The target is an acyl-CoA thioesterase from an Ignavibacteriota bacterium, and the binder is a nanobody.

Target sequence: MYSVEYKVMFSDTDPGGIMFFANYFKIAHFAYEQFFASFNLKKNYFQNDEFVIPIINSNGDFKAPVKFGDTIICGVFVEKIGTTSFTLNYELLVNDRIAAEIKTTHVFVKKSDFKKAELPEDLKECLKQHSI

Starting nanobody, numbered sequentially along the chain: QVQLQESGGGLVQAGGSLRLSCAASGTDIDDYRMGWYRQAPGKEREFVATISGSGNREYADSVKGRFTISRDNAKNTVYLQMNSLKPEDTAVYYCAVVTFTPNSNYPRPSYWGQGTQVTVSS

Modelled complex:
Amino acid sequence: MYSVEYKVMFSDTDPGGIMFFANYFKIAHFAYEQFFASFNLKKNYFQNDEFVIPIINSNGDFKAPVKFGDTIICGVFVEKIGTTSFTLNYELLVNDRIAAEIKTTHVFVKKSDFKKAELPEDLKECLKQHSI
Amino acid sequence: QVQLQESGGGLVQAGGSLRLSCAASGTDIDDYRMGWYRQAPGKEREFVATISGSGNREYADSVKGRFTISRDNAKNTVYLQMNSLKPEDTAVYYCAVVTFTPNSNYPRPSYWGQGTQVTVSS
């Protein structure tokens, strides 16, 4: 499995001093970017002329308040690997407690025609190593 | 303070089945990722299975397809169903609260129960 630490900043919180819900998704996306970077693949799947990986669906379950100064440990898990898509789960812990659970579904798309394309084998192999 | 109590261990013949239970008290387990670890004589504790708050499961390769982790949040209990048991499965089994460690490839126990002995004879 893959995990990353994130220290909650003042700007992540609302006037009541707790995490504004949308920032859970931003933190999950930070974890996703770090997760892909950890594959050490030669191709940069976030920045290239051939394809993009848009998110087509997301879900959040917010179980406990998170405050300025808290440390989130975010685990990243591969729930599903399809032919042209994959689904990631994120489990955000604060002091071992589950504060939030996030899910995102990603689709592999060619820039030339904006149509779905098969996941490359190098990416698929890395995702399989983190499958649940 | 969280307390974890394992039960259901015992002696079983190879090919048999056992169901382990872990009763938690002092908190609700739905707030935590839970898991099972085991320690064979003379070996370090090793990961067996983990279950997220939402019920997503992960298994060590050595037990995949034979063991099933589950949770019953209403009973505040975690289970490990062990089928097709082998002598290599002989160990003390520990229920744990599971956390993540950045730069680590696998989940880490934050703390553990007292353990229950499982012995698989030939």

All structures here are models, and every effect on binding was predicted by scoring those modelled interfaces, not measured.

## Tyr32Phe/Asn105Phe/Pro107Ser

This mutant changed one CDR1 residue and two in CDR3, and it was predicted to be neutral against the reference, here the starting design. Phe32 kept Tyr32's contacts with target Asp96 and Arg97. Asn105 had paired backbone to backbone with target Met1; Phe105 gave that up and lay against target Tyr2, Phe35, Ser38 and His130 instead. Ser107 lost the contact Pro107 had made with Met1. Gains and losses may simply have offset each other. The reference stayed as it was.

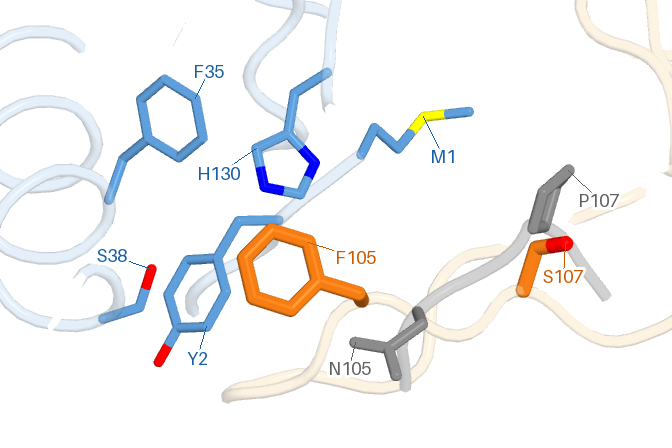
Close-up of Asn105Phe and Pro107Ser, with the old side chains in gray, the new ones in orange and target residues Met1, Tyr2, Phe35, Ser38 and His130 in blue. In every panel, a dashed line is a polar contact in that particular model; only those that persist from model to model count as bonds in the text.

## Asn105Ser

Taken alone, this CDR3 edit left predicted affinity essentially unchanged. Asn105 held target Met1 through a backbone-to-backbone hydrogen bond, whereas Ser105 only grazed that residue. The bond at the target's first residue therefore seems to have contributed little to the prediction. The reference was kept.

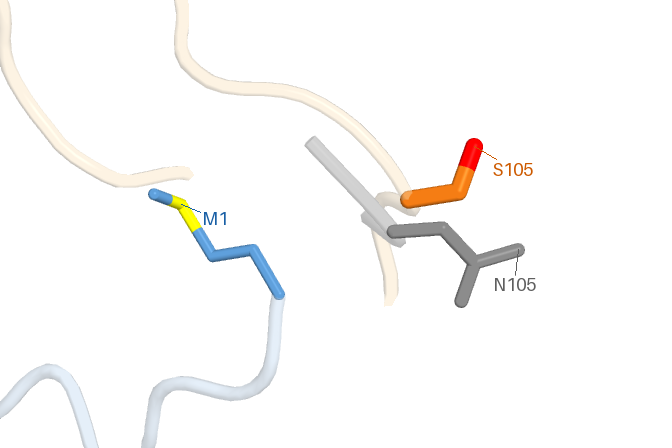
Close-up of Asn105Ser beside target residue Met1.

## Asp30Asn/Tyr32Leu/Ser110Gly

With two edits in CDR1 and one late in CDR3, this mutant was predicted to destabilize the complex severely. In the reference, Tyr32 lay against target Asp96 and Arg97, Ser110 hydrogen-bonded to Asp96, and Asp30 came near target Lys63 and Ile98. The mutant's interface was not modelled with confidence, so its new contacts cannot be read. Leucine has no aromatic ring to set against Arg97, which may have hurt, but the three edits cannot be separated. The reference did not change.

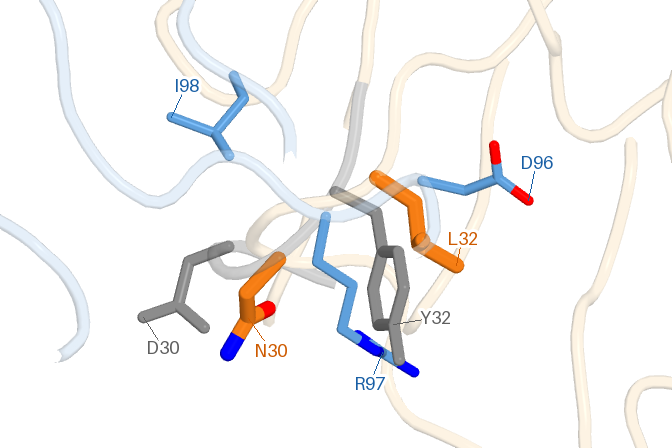
Close-up of Tyr32Leu and Asp30Asn, with target residues Asp96, Arg97 and Ile98.

## Asn103Gly

This single CDR3 edit was predicted to be beneficial, by a plain margin. Asn103 sat at the edge of the interface, making only marginal contact with target Ser3, and Gly103 did the same. The contacts do not explain the gain; they show only that the asparagine side chain was not doing visible work there. Asn103Gly was carried into the reference.

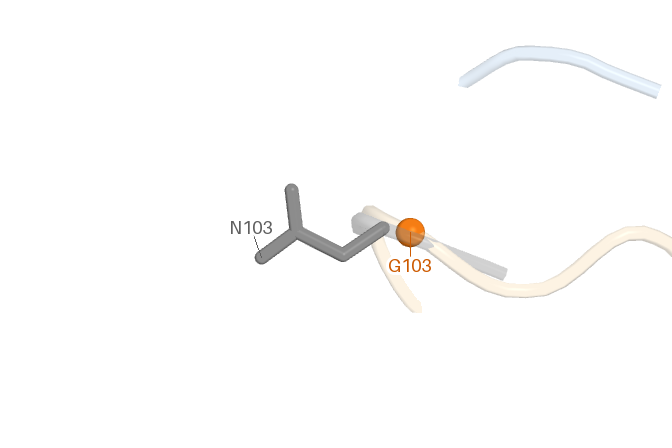
Close-up of Asn103Gly, where no target residue is close enough to be drawn.

## Asn56Leu/Tyr106Arg/Pro107Phe

One CDR2 edit and two neighboring CDR3 edits came together here, and predicted affinity fell sharply. Asn56 had rested against target Ile132, Pro107 against target Met1, and Tyr106 had only a marginal contact with Met1. No reliable arrangement was modelled for the replacements, so the contacts cannot say which edit did the damage. The reference was retained.

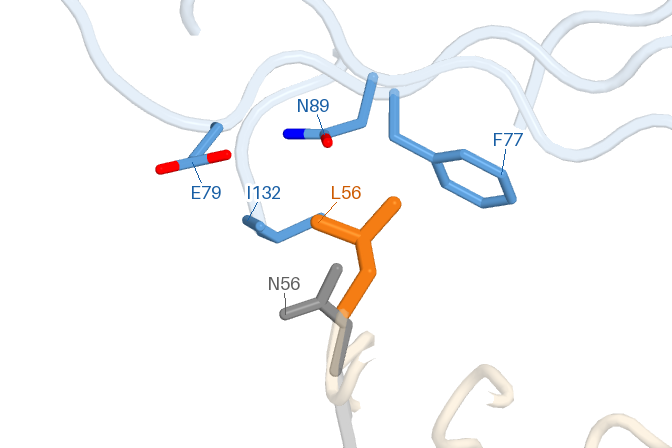
Close-up of Asn56Leu, with target residues Phe77, Glu79, Asn89 and Ile132.

## Arg33Tyr/Ser104Asp/Tyr106Val

This mutant, with one edit in CDR1 and two in CDR3, came out far behind in the prediction. Arg33 formed a salt bridge with target Glu91, while Ser104 and Tyr106 merely brushed target Met1. The modelled interface was again too uncertain to interpret. Tyrosine cannot replace arginine's positive charge opposite Glu91, a likely reason for at least part of the loss, though the other two edits may have added to it. The reference stood.

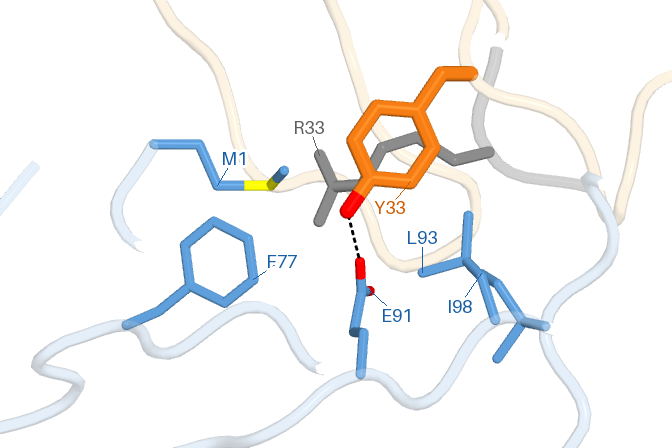
Close-up of Arg33Tyr, with target residues Met1, Phe77, Glu91, Leu93 and Ile98.

## Ile29Val/Ser54Arg/Asn105Pro

The modelled interface improved plainly with these edits, one in each CDR. Ser54 had hydrogen-bonded to target Glu101, partly through its backbone. Arg54 kept the backbone bond and added a salt bridge with target Asp61, a hydrogen bond to target Asn59 and a side-chain bond to the backbone of Glu101, despite the nearby positive charge of target Lys103. Pro105 preserved the backbone pairing with Met1, position 29 touched nothing before or after, and binder Asp30 gained a backbone hydrogen bond to Lys63. Arginine's charge opposite Asp61 probably helped, although the edits were not tested apart. All three joined the reference.

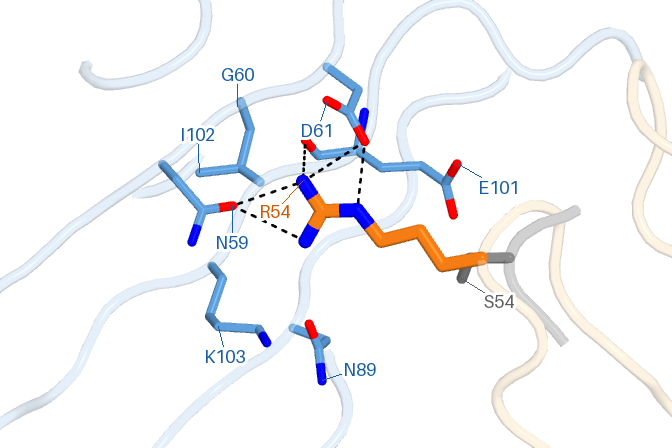
Close-up of Ser54Arg, with target residues Asn59, Gly60, Asp61, Asn89, Glu101, Ile102 and Lys103.

## Asp31Gln/Arg57Ile/Pro107Arg

Spread over all three CDRs, these edits were predicted to be deleterious. Asp31 had a salt bridge with target Arg97; Gln31 replaced it with a hydrogen bond and kept the backbone pairing with target Ile98. Ile57, like Arg57, hardly met Ile132, and Arg107 still lay against Met1. Elsewhere, the backbone bonds from Asp30 to Lys63 and from Pro105 to Met1 disappeared. Losing the negative charge facing Arg97 is one plausible cause among several. The reference remained in place.

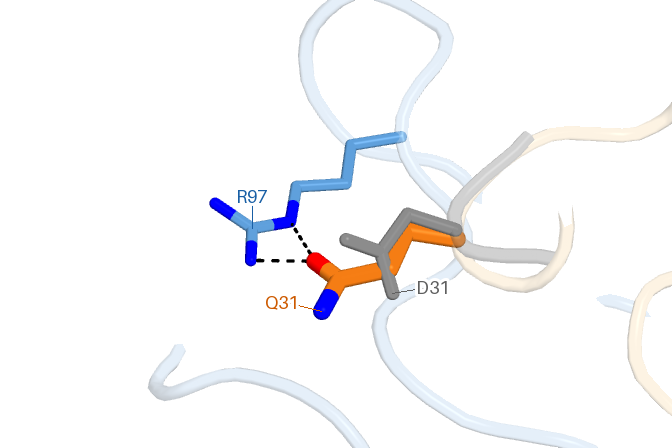
Close-up of Asp31Gln beside target residue Arg97.

## Pro105Ser

Exchanging this CDR3 proline for serine was predicted to be neutral. Both residues formed the same backbone-to-backbone hydrogen bond with target Met1, which fits the lack of any clear effect. The reference kept Pro105.

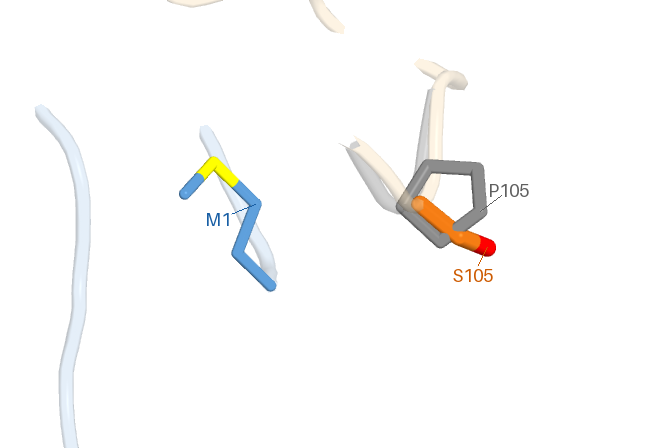
Close-up of Pro105Ser beside target residue Met1.

## Ser110Ala

This edit, late in CDR3, made no real difference to predicted affinity. Ser110 hydrogen-bonded to target Asp96; Ala110, without a hydroxyl, could only skim past it. That polar contact appears dispensable in the prediction. Ser110 stayed in the reference.

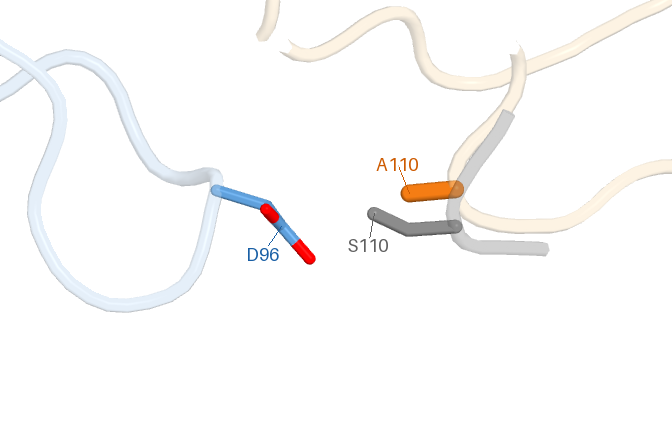
Close-up of Ser110Ala beside target residue Asp96.

## Gly53Trp/Thr99Arg/Phe100Tyr

One CDR2 edit and two CDR3 edits gave a mutant predicted to destabilize the complex strongly, even though contacts were gained. Trp53 covered target Asp61, Lys63, Ile98 and Glu101, and Arg99 formed a salt bridge with Asp96. Tyr100 kept most of Phe100's nonpolar surroundings (target Met1, Ile73, Gly75, Phe77 and Leu93) and added a hydrogen bond to Glu91. The contacts therefore do not account for the drop. Crowding by three larger side chains is possible, but unproven. The reference was unaltered.

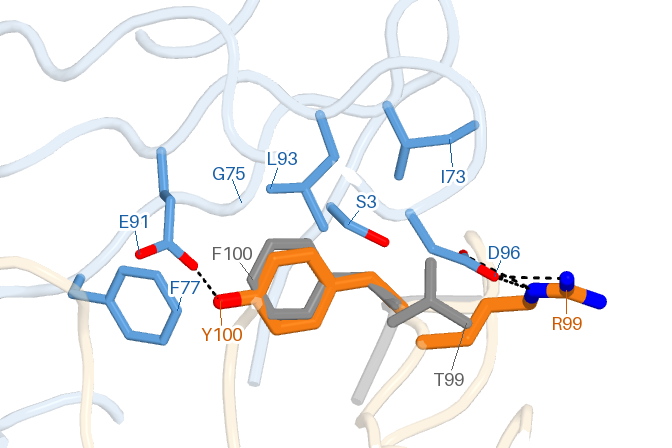
Close-up of Phe100Tyr and Thr99Arg, with target residues Ser3, Ile73, Gly75, Phe77, Glu91, Leu93 and Asp96.

## Tyr32Phe

Tested by itself in CDR1, this edit came out level with the reference. Phe32 lay against target Asp96 and Arg97 just as Tyr32 had. The aromatic ring was retained and only the hydroxyl lost, so the hydroxyl seems to matter little. Tyr32 remained in the reference.

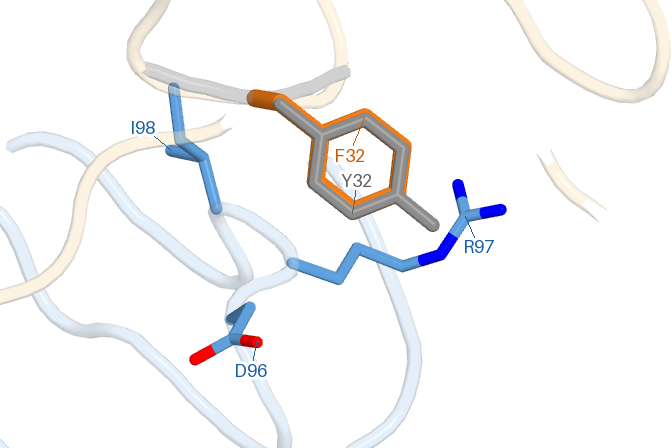
Close-up of Tyr32Phe, with target residues Asp96, Arg97 and Ile98.

## Asp30Ser/Tyr106Arg/Pro107Phe

Here one CDR1 edit joined two in CDR3, and the mutant was predicted to stabilize the complex, again by a plain margin. Phe107 kept Pro107's contact with target Met1 and reached target Phe77 as well; its larger, aromatic side chain may explain some of the gain. Arg106 only grazed Met1. On the debit side, Ser30 lost Asp30's backbone bond to Lys63, and binder Arg33 lost its contact with Phe77. Arg106 and Phe107 had also been present in the failed mutant with Leu56, which casts suspicion on Leu56, although the reference had changed in between. These three edits entered the reference.

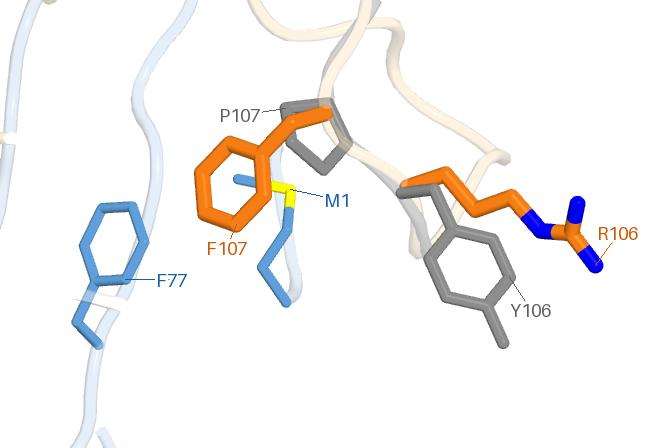
Close-up of Pro107Phe and Tyr106Arg, with target residues Met1 and Phe77.

## Pro105Ser, in the updated reference

Repeated in the new background, this CDR3 edit was once more predicted to be neutral. Pro105 paired with target Met1 backbone to backbone; Ser105 used its side chain to bond to Met1's backbone and also hydrogen-bonded to target His130. Meanwhile, binder Thr99 lost its hydrogen bond to Asp96, which may have offset the gain. The reference was not changed.

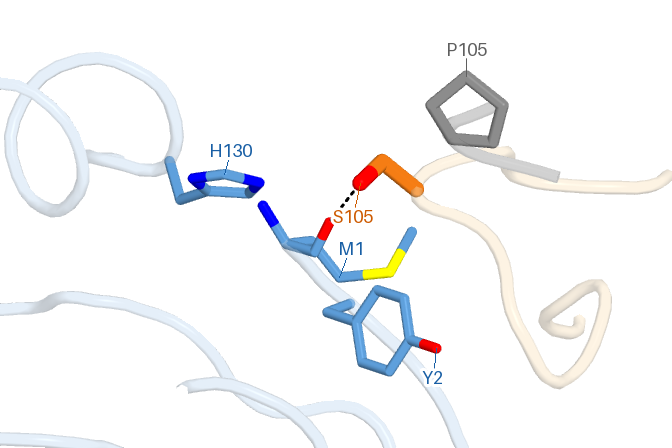
Close-up of Pro105Ser, with target residues Met1, Tyr2 and His130.

## Asp31Ser/Gly53Pro/Arg106Lys

Combining edits from all three CDRs, this mutant saw its predicted affinity fall plainly. Ser31 kept a hydrogen bond to target Arg97 and the backbone pairing with Ile98, but not Asp31's salt bridge. Pro53 settled more firmly against target Lys63, Ile98 and Glu101, while Lys106 lost Arg106's slight contact with Met1. As with Gln31, the missing negative charge is a reasonable suspect, not an isolated cause. The reference held.

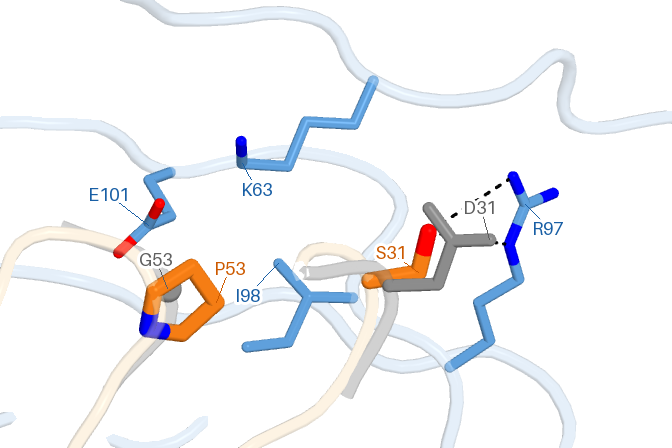
Close-up of Gly53Pro and Asp31Ser, with target residues Lys63, Arg97, Ile98 and Glu101.

## The overall best design

The best design was the Asp30Ser/Tyr106Arg/Pro107Phe mutant, which also carried Ile29Val, Ser54Arg, Asn103Gly and Asn105Pro. Its predicted affinity was far above that of the starting design.

Final nanobody sequence: QVQLQESGGGLVQAGGSLRLSCAASGTDVSDYRMGWYRQAPGKEREFVATISGRGNREYADSVKGRFTISRDNAKNTVYLQMNSLKPEDTAVYYCAVVTFTPGSPRFRPSYWGQGTQVTVSS

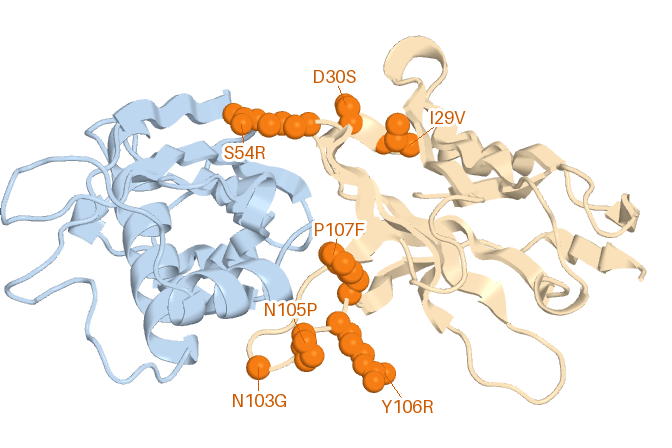
The whole final complex, with the target in pale blue, the binder in pale orange and the side chains that differ from the start as orange spheres.

## What this target wants from a binder

The predictions favor matching charge to charge. Binder Asp31 faces target Arg97, Arg33 faces Glu91, and Arg54 faces Asp61. Replacing Asp31 or Arg33 with an uncharged residue always accompanied a predicted loss, and introducing Arg54 accompanied a gain, though always alongside other edits.

Position 32 calls for an aromatic ring: phenylalanine served as well as tyrosine, while leucine appeared only in a mutant that failed. Phe100 fills a largely nonpolar site, and its one replacement, tyrosine, came in a failed combination, so keeping phenylalanine is the cautious choice. At position 107, a large aromatic residue reaching Met1 and Phe77 looks favorable, but its benefit was not isolated.

Position 103 does well with glycine, the clearest single-edit gain. Position 105 tolerates serine or proline, and Ser110 can become alanine without a predicted penalty. What to avoid is less certain: leucine at 56, and tryptophan or proline in place of Gly53, appeared only in mutants that lost ground. Added contacts alone are no guarantee of a better prediction, as the Trp53/Arg99/Tyr100 mutant showed.